An arginine on a helix stands out at this site on a FeoA-like ferrous iron transporter domain from Planctomycetota, flanked by acidic side chains, with hydrophobic residues and an exposed strand edge nearby. The binder is a 124-residue nanobody, numbered sequentially rather than by an antibody scheme. All structures here are modeled, and every effect on binding is a prediction, not a measurement.

Target: MVNSVVSLKTLLPGQFGEVFRLEGRPEDIHRLEEFGLGRGTRIEMFRAGNPCIVRMGSNKVCLRLDRALDVLVRSVG

Starting nanobody: QVQLVESGGGLVQAGGSLRLSCAASRRLNDYWIVAWFRQAPGKEREFVAKIKWSDGSTTYGDSVKGRFTISRDKGKNTVYLQMDSLKPEDTAVYYCAAESLLIRRINGDPYDYWGQGTQVTVSS

Predicted starting complex, target first:
Amino acid sequence: MVNSVVSLKTLLPGQFGEVFRLEGRPEDIHRLEEFGLGRGTRIEMFRAGNPCIVRMGSNKVCLRLDRALDVLVRSVG
Amino acid sequence: QVQLVESGGGLVQAGGSLRLSCAASRRLNDYWIVAWFRQAPGKEREFVAKIKWSDGSTTYGDSVKGRFTISRDKGKNTVYLQMDSLKPEDTAVYYCAAESLLIRRINGDPYDYWGQGTQVTVSS
Repeated sequence: MVNSVVSLKTLLPGQFGEVFRLEGRPEDIHRLEEFGLGRGTRIEMFRAGNPCIVRMGSNKVCLRLDRALDVLVRSVG
Repeated sequence: QVQLVESGGGLVQAGGSLRLSCAASRRLNDYWIVAWFRQAPGKEREFVAKIKWSDGSTTYGDSVKGRFTISRDKGKNTVYLQMDSLKPEDTAVYYCAAESLLIRRINGDPYDYWGQGTQVTVSS
């Protein structure tokens, strides 16, 4: 039940995470939050890599993270 | 939110030139792509040109290649569309749109931000 905090990019396809914290430039964090990728959002890794594809609810979302931007998640099994 | 404001439209004779501007309300960065679209009355919206904010690479629609040039000025946070050798068929409302490569929906319109449009009318 308790899960470690890991980078979203370490998730394997089929694994789930809950967004814990966003790290990066303020403008990039704002864009992610405006899109709906903020603290508490549940995601599933669909296709690993960069860009990666994650599932947010019923939508598949393409996410490209540069070196300065990280999405930290709690792994939820 | 990113707001986009177009300007520079107007009435011009065939063979003439216009330069459109698209100013962004928030500083764009290397994740951004800015594009121009146009829509004439009774027609579907047509892709005109796009520019990658990061390296300035460009793509043009077939109907405008060789006549239109898209460019950007990072200092002014603005994208331009230089339109030369204008034809009556270029008459349309021109829209600026923006897409972020950072995050986007796979099965949807990639451009989340749109300007209000600016009218270009080319008379013969």

The binder's CDR3 pairs its backbone with target K60, C62 and R64 and lays L102 and I103 against the helix carrying that arginine, target R31. Binder D112 and Y113 also engage R31, while CDR1 reaches target D28, E34 and D66. Each round makes replacements in the reference, the best design so far, which is initially this nanobody.

Round 1. Bearing S100I, L101H and R105Q, the binder is predicted to bind far less strongly. In the reference, S100 rests on target R31, L101 grazes target R64 and R105 leans on target F35. The variant cannot be placed reliably, so the responsible replacement is unknown.

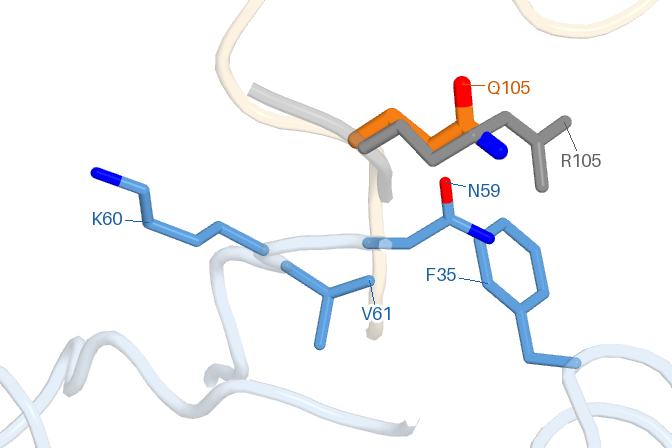
R105Q near target F35, N59, K60 and V61, with the old side chain gray, the new one orange and target residues blue. In every panel, a dashed line is a polar contact in that particular model; a bond that most other predictions lack is treated as absent in the text.

Round 2. The binder is altered by S100N, and its predicted grip stays about as it was. Asparagine, also small and polar, rests against target R31 as serine does. The starting design remains the reference.

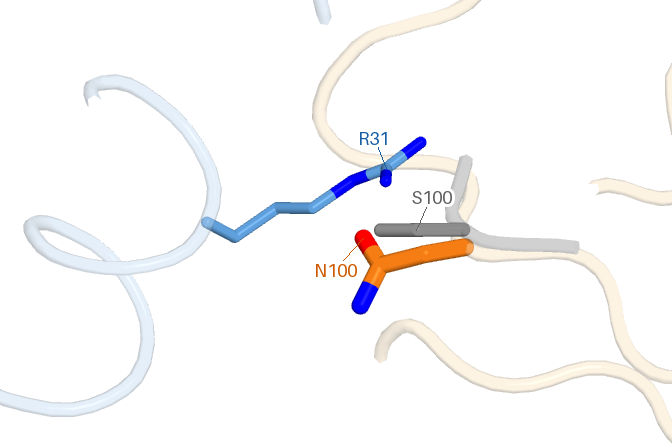
S100N beside target R31.

Round 3. Together, L101D and L102N render the binder less sticky in the model. Position 101 only brushes target R64 either way. N102 keeps the backbone hydrogen bond to R64 and touches target L69, but gives up leucine's packing on target D28, R31 and L32. An amide probably suits this partly hydrophobic spot poorly, though the aspartate may contribute.

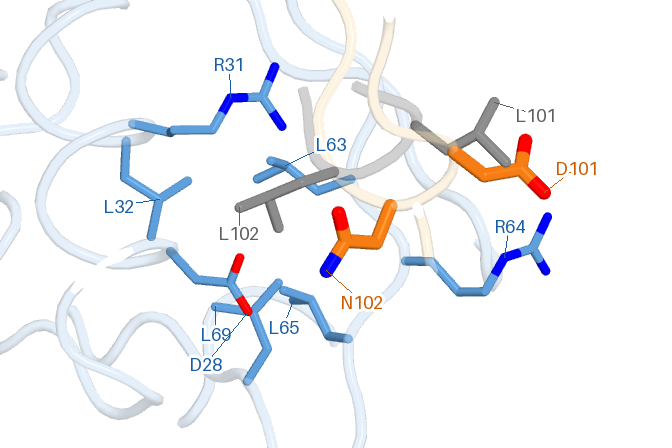
L102N and L101D among target D28, R31, L32, R64 and L69.

Round 4. If you make L101T, predicted binding stays roughly level. Threonine, like leucine, hardly reaches target R64, suggesting that this side chain does little at the interface. The reference is unchanged.

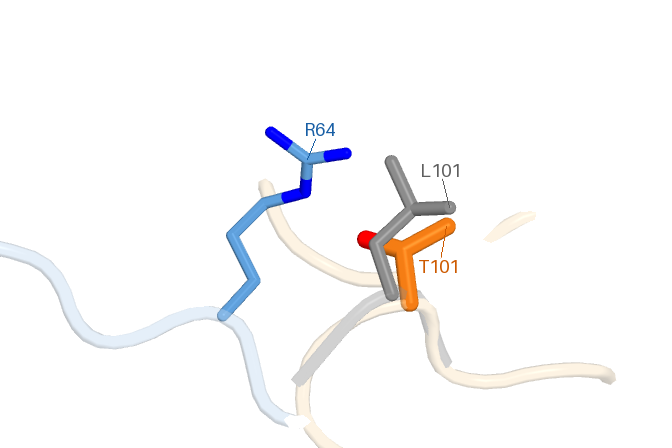
L101T beside target R64.

Round 5. The binder with I103Q is a far weaker predicted hit than the reference. Isoleucine nestles among target R31, L32, F35, L37, V61 and L63, whereas the variant finds no dependable binding position. Burying a polar amide in this largely hydrophobic pocket is the likely cost.

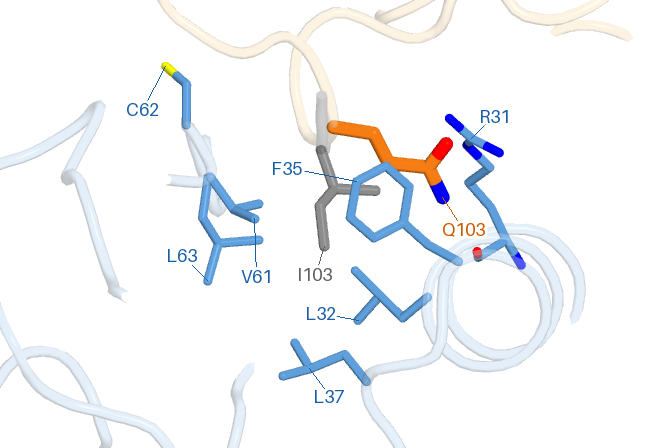
I103Q, laid onto the earlier design's pose, among target L32, F35, L37, V61 and L63.

Round 6. Bearing Y31H and R104S, the binder is expected to bind less strongly. Binder Y31 packs on target D28, R64 and D66 and hydrogen-bonds to D66, while the shorter histidine only skims this patch. S104 keeps the backbone bond to target C62 but no longer packs against it. Either replacement could be responsible.

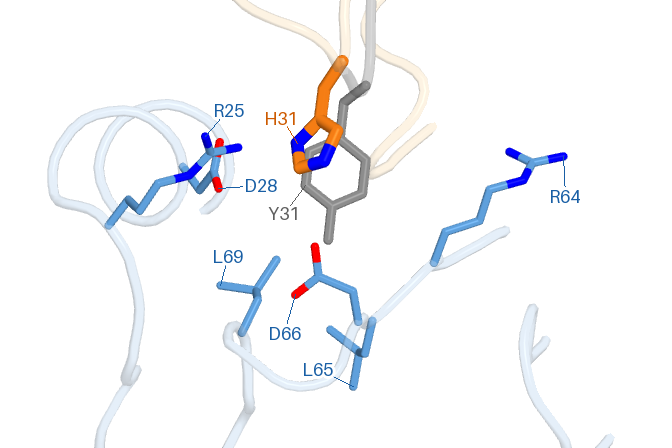
Y31H near target R25, D28, R64 and D66.

Round 7. The binder is altered by S100N and R104Y, and its modeled grip tightens. N100 now adds a hydrogen bond from its backbone to target R31, and Y104 keeps arginine's contacts with target C62. Neighboring binder L101 and L102 engage target R64 more closely, although CDR1 loses contacts with target D28. S100N alone is neutral, so the gain plausibly comes from the tyrosine or the combination. This design becomes the reference.

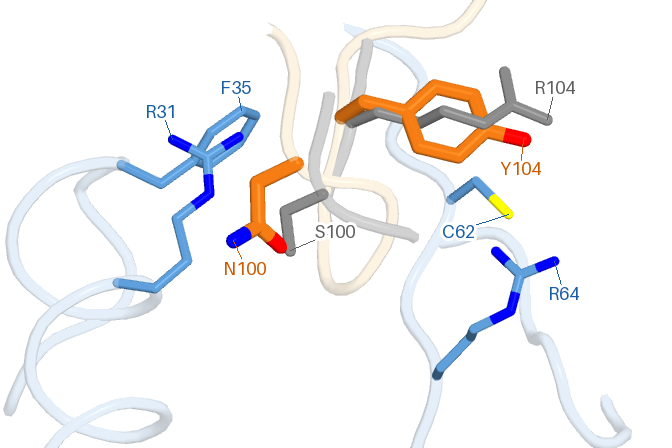
R104Y and S100N with target R31, F35, C62 and R64.

Round 8. Together, R26L, I106Y and Y113E render the binder less sticky in the prediction. L26 cannot form arginine's salt bridge to target E34, while Y106 preserves isoleucine's contacts on the target strands. E113 trades tyrosine's hydrogen bonds to target R31 and E34 for a salt bridge with R31, but brings negative charge close to E34. Repulsion there may be part of the cost.

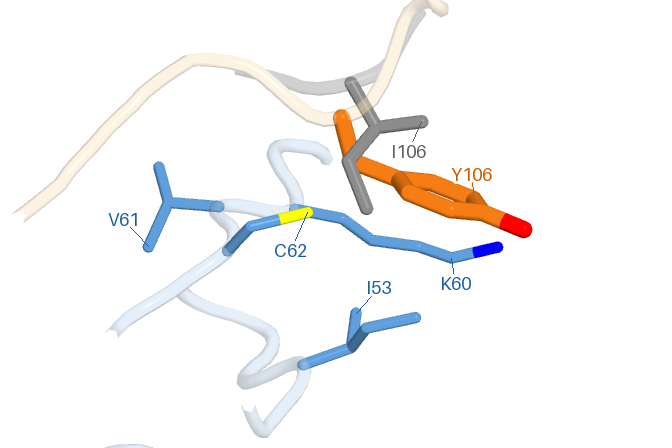
I106Y against target I53, K60, V61 and C62.

Round 9. If you make Y31L, I106L and D112N, predicted binding drops sharply. Binder position 31 makes only glancing contact before and after. L106 keeps target I53 and K60 but loses V61 and C62, and neutral N112 gives up the salt bridge to target R31. The lost charge pair is a plausible cause, though it is not isolated.

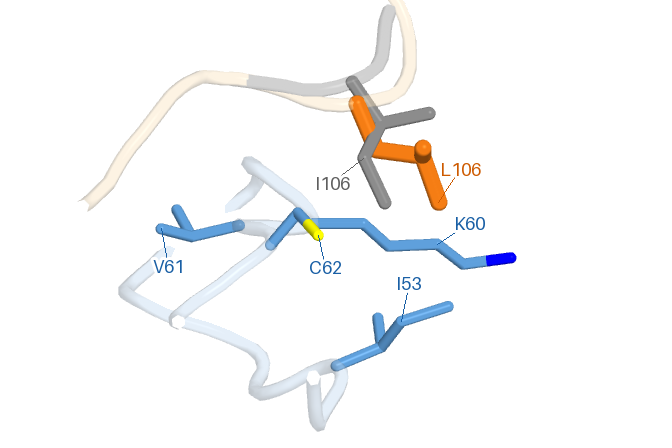
I106L against target I53, K60, V61 and C62.

Round 10. The binder with L102N, Y104Q and I106W is a weaker predicted hit. N102 gains a hydrogen bond to the backbone of target R64 but again abandons target D28, R31 and L32. Neither Q104 nor W106 packs on target C62 as its predecessor does. The strand pairing survives, which suggests that it cannot make up for lost side-chain packing.

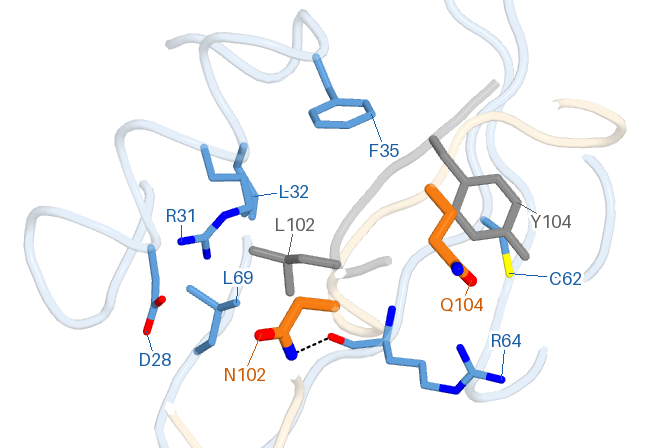
L102N and Y104Q with target D28, R31, L32, C62, R64 and L69.

Round 11. Bearing N29S, Y31R and W53I, the binder is computed to bind less strongly. S29 settles on target E27, which asparagine only grazes, and binder position 53 stays clear of the target. Where tyrosine makes light contact, the new arginine forms salt bridges with target D28 and D66 but also approaches target R25. That like charge may offset the attraction.

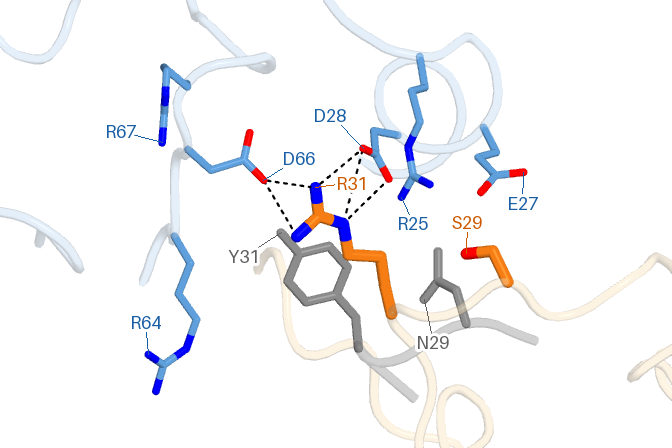
Y31R and N29S near target R25, E27, D28 and D66.

Round 12. The binder is altered by W32Y, and its predicted grip tightens. Neither aromatic residue touches the target steadily, and binder R26 even loses its salt bridge to target E34. The contacts do not explain the gain, which might arise from how CDR1 supports the neighboring loops. This design becomes the reference.

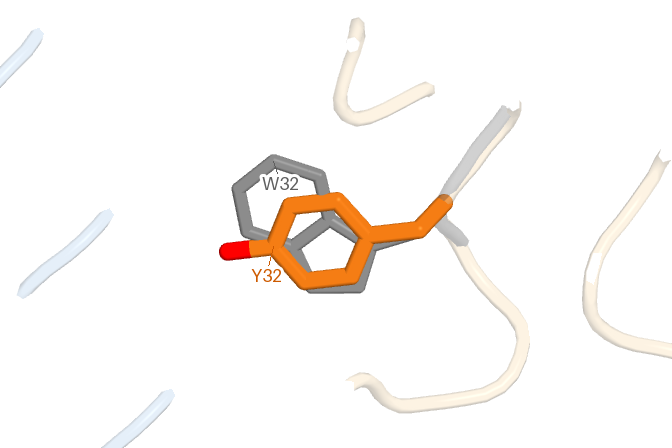
W32Y, with no target residue close enough to be drawn.

Round 13. Together, N29R, L101S and Y113D render the binder far less sticky in the model. In the reference, N29 hydrogen-bonds to target E27, the L101 backbone to target R64, and Y113 to target R31 and E34. The variant has no trustworthy placement. An acid near E34 is again a suspect, but remains unproven.

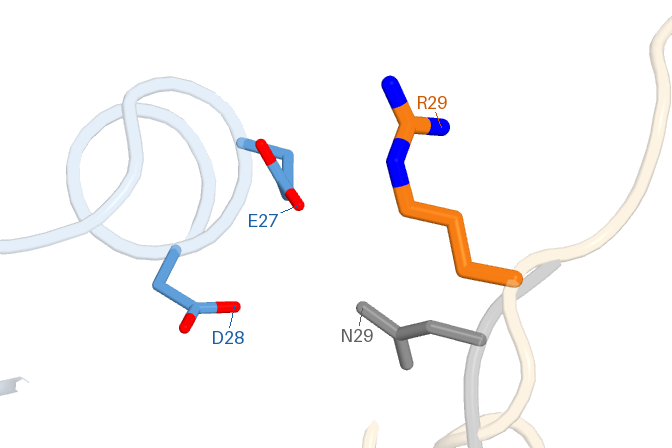
N29R near target E27 and D28.

Round 14. If you make W53I, L101T and Y104E, predicted binding goes up. Position 53 remains out of contact, and T101 keeps the backbone bond to target R64. E104 retains the backbone bond to target C62 while shedding tyrosine's packing there, so that packing appears dispensable. Glutamate may complement nearby target R64, but no salt bridge appears and the contacts leave the gain unexplained. All these replacements enter the reference.

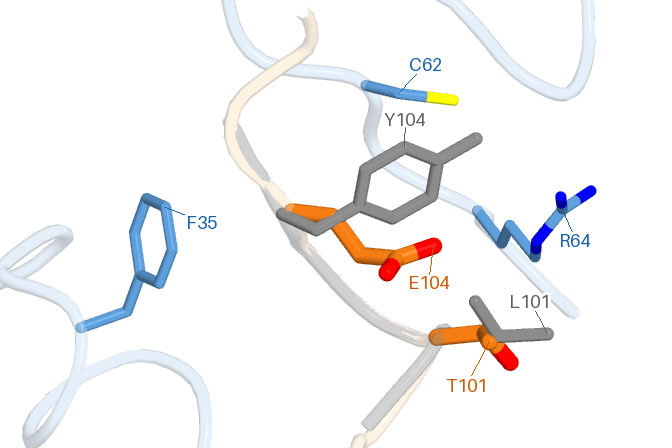
Y104E and L101T with target F35, C62 and R64.

Round 15. The binder with N100Y is a far weaker predicted hit. Tyrosine still rests on target R31 and gains a hydrogen bond to target D28, but the backbone bond to R31 disappears, and binder L102 comes away from target R31 and R64. The ring probably crowds a spot that accommodates serine or asparagine.

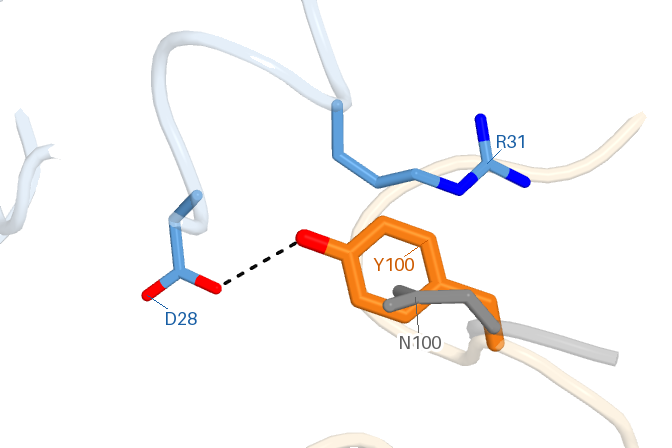
N100Y beside target D28 and R31.

Round 16. Bearing Y31Q, L102T and I106M, the binder is predicted to bind far less strongly. In the reference, binder Y31 hydrogen-bonds to target D66, L102 fits between target L32 and L69, and I106 covers target I53, K60 and V61. No reliable complex emerges for the variant, so the loss cannot be apportioned.

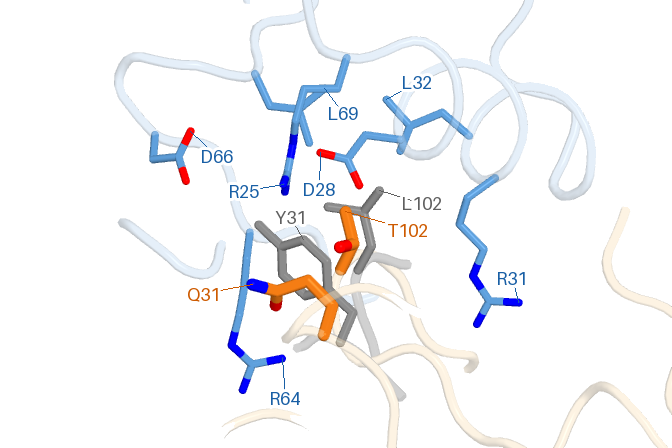
L102T and Y31Q among target D28, R31, L32, R64, D66 and L69.

Round 17. The binder is altered by L102K, and its modeled grip loosens greatly. Lysine keeps target R64 and L69 and forms a salt bridge with target D66, but leaves target D28, R31 and L32. Binder Y31 also loses its hydrogen bond to D66. The charge pair apparently cannot repay the loss of leucine's hydrophobic fit.

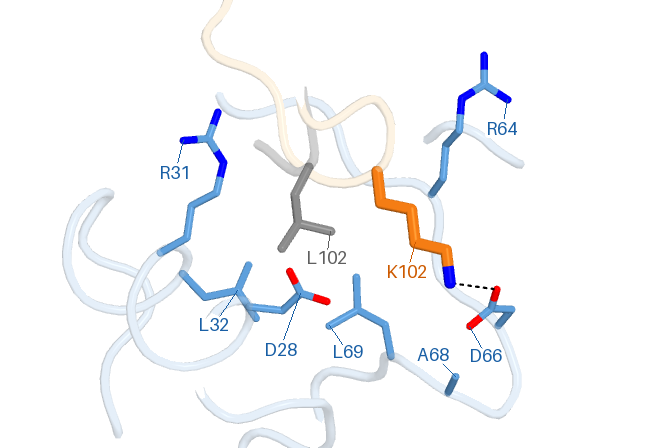
L102K among target D28, R31, L32, R64, D66 and L69.

The best design is that of round 14, carrying W32Y, W53I, S100N, L101T and R104E relative to the start. It is predicted to bind far better than the starting nanobody, with a confidently modeled interface.

Final nanobody: QVQLVESGGGLVQAGGSLRLSCAASRRLNDYYIVAWFRQAPGKEREFVAKIKISDGSTTYGDSVKGRFTISRDKGKNTVYLQMDSLKPEDTAVYYCAAENTLIERINGDPYDYWGQGTQVTVSS

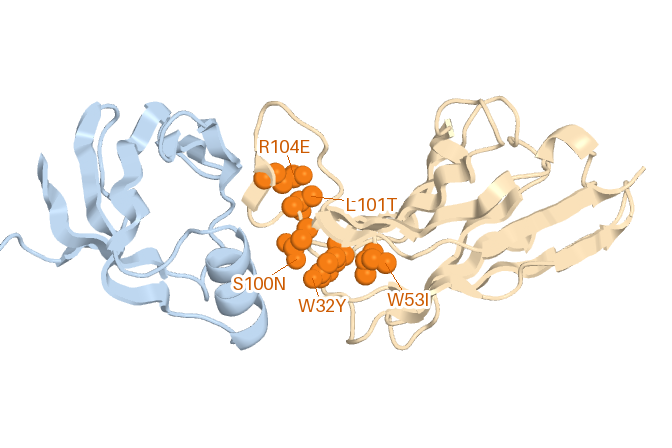
The whole final complex, with the target pale blue, the binder pale orange and side chains that differ from the start as orange spheres.

For this target, the predictions favor a CDR3 that pairs its backbone with target K60, C62 and R64 and holds aliphatic side chains against the helix. Binder I103 fills the pocket around target L32, F35, L37, V61 and L63, and binder L102 spans target R31, L32 and L69. Glutamine at 103 and lysine at 102 are each heavily penalized on their own. Binder position 100 favors a small polar residue over a bulky ring, while 101 accepts leucine or threonine and 104 can carry tyrosine or glutamate. Tyrosine is preferred to tryptophan at binder position 32, despite making no steady contact.

With less certainty, since these positions change only alongside others, the predictions favor keeping binder I106 on the strands, D112 against target R31, Y113 between target R31 and E34, and Y31 near target D66. They discourage placing an acid beside target E34 or a base beside target R25, and above all trading the central hydrophobic packing for a new salt bridge or hydrogen bond.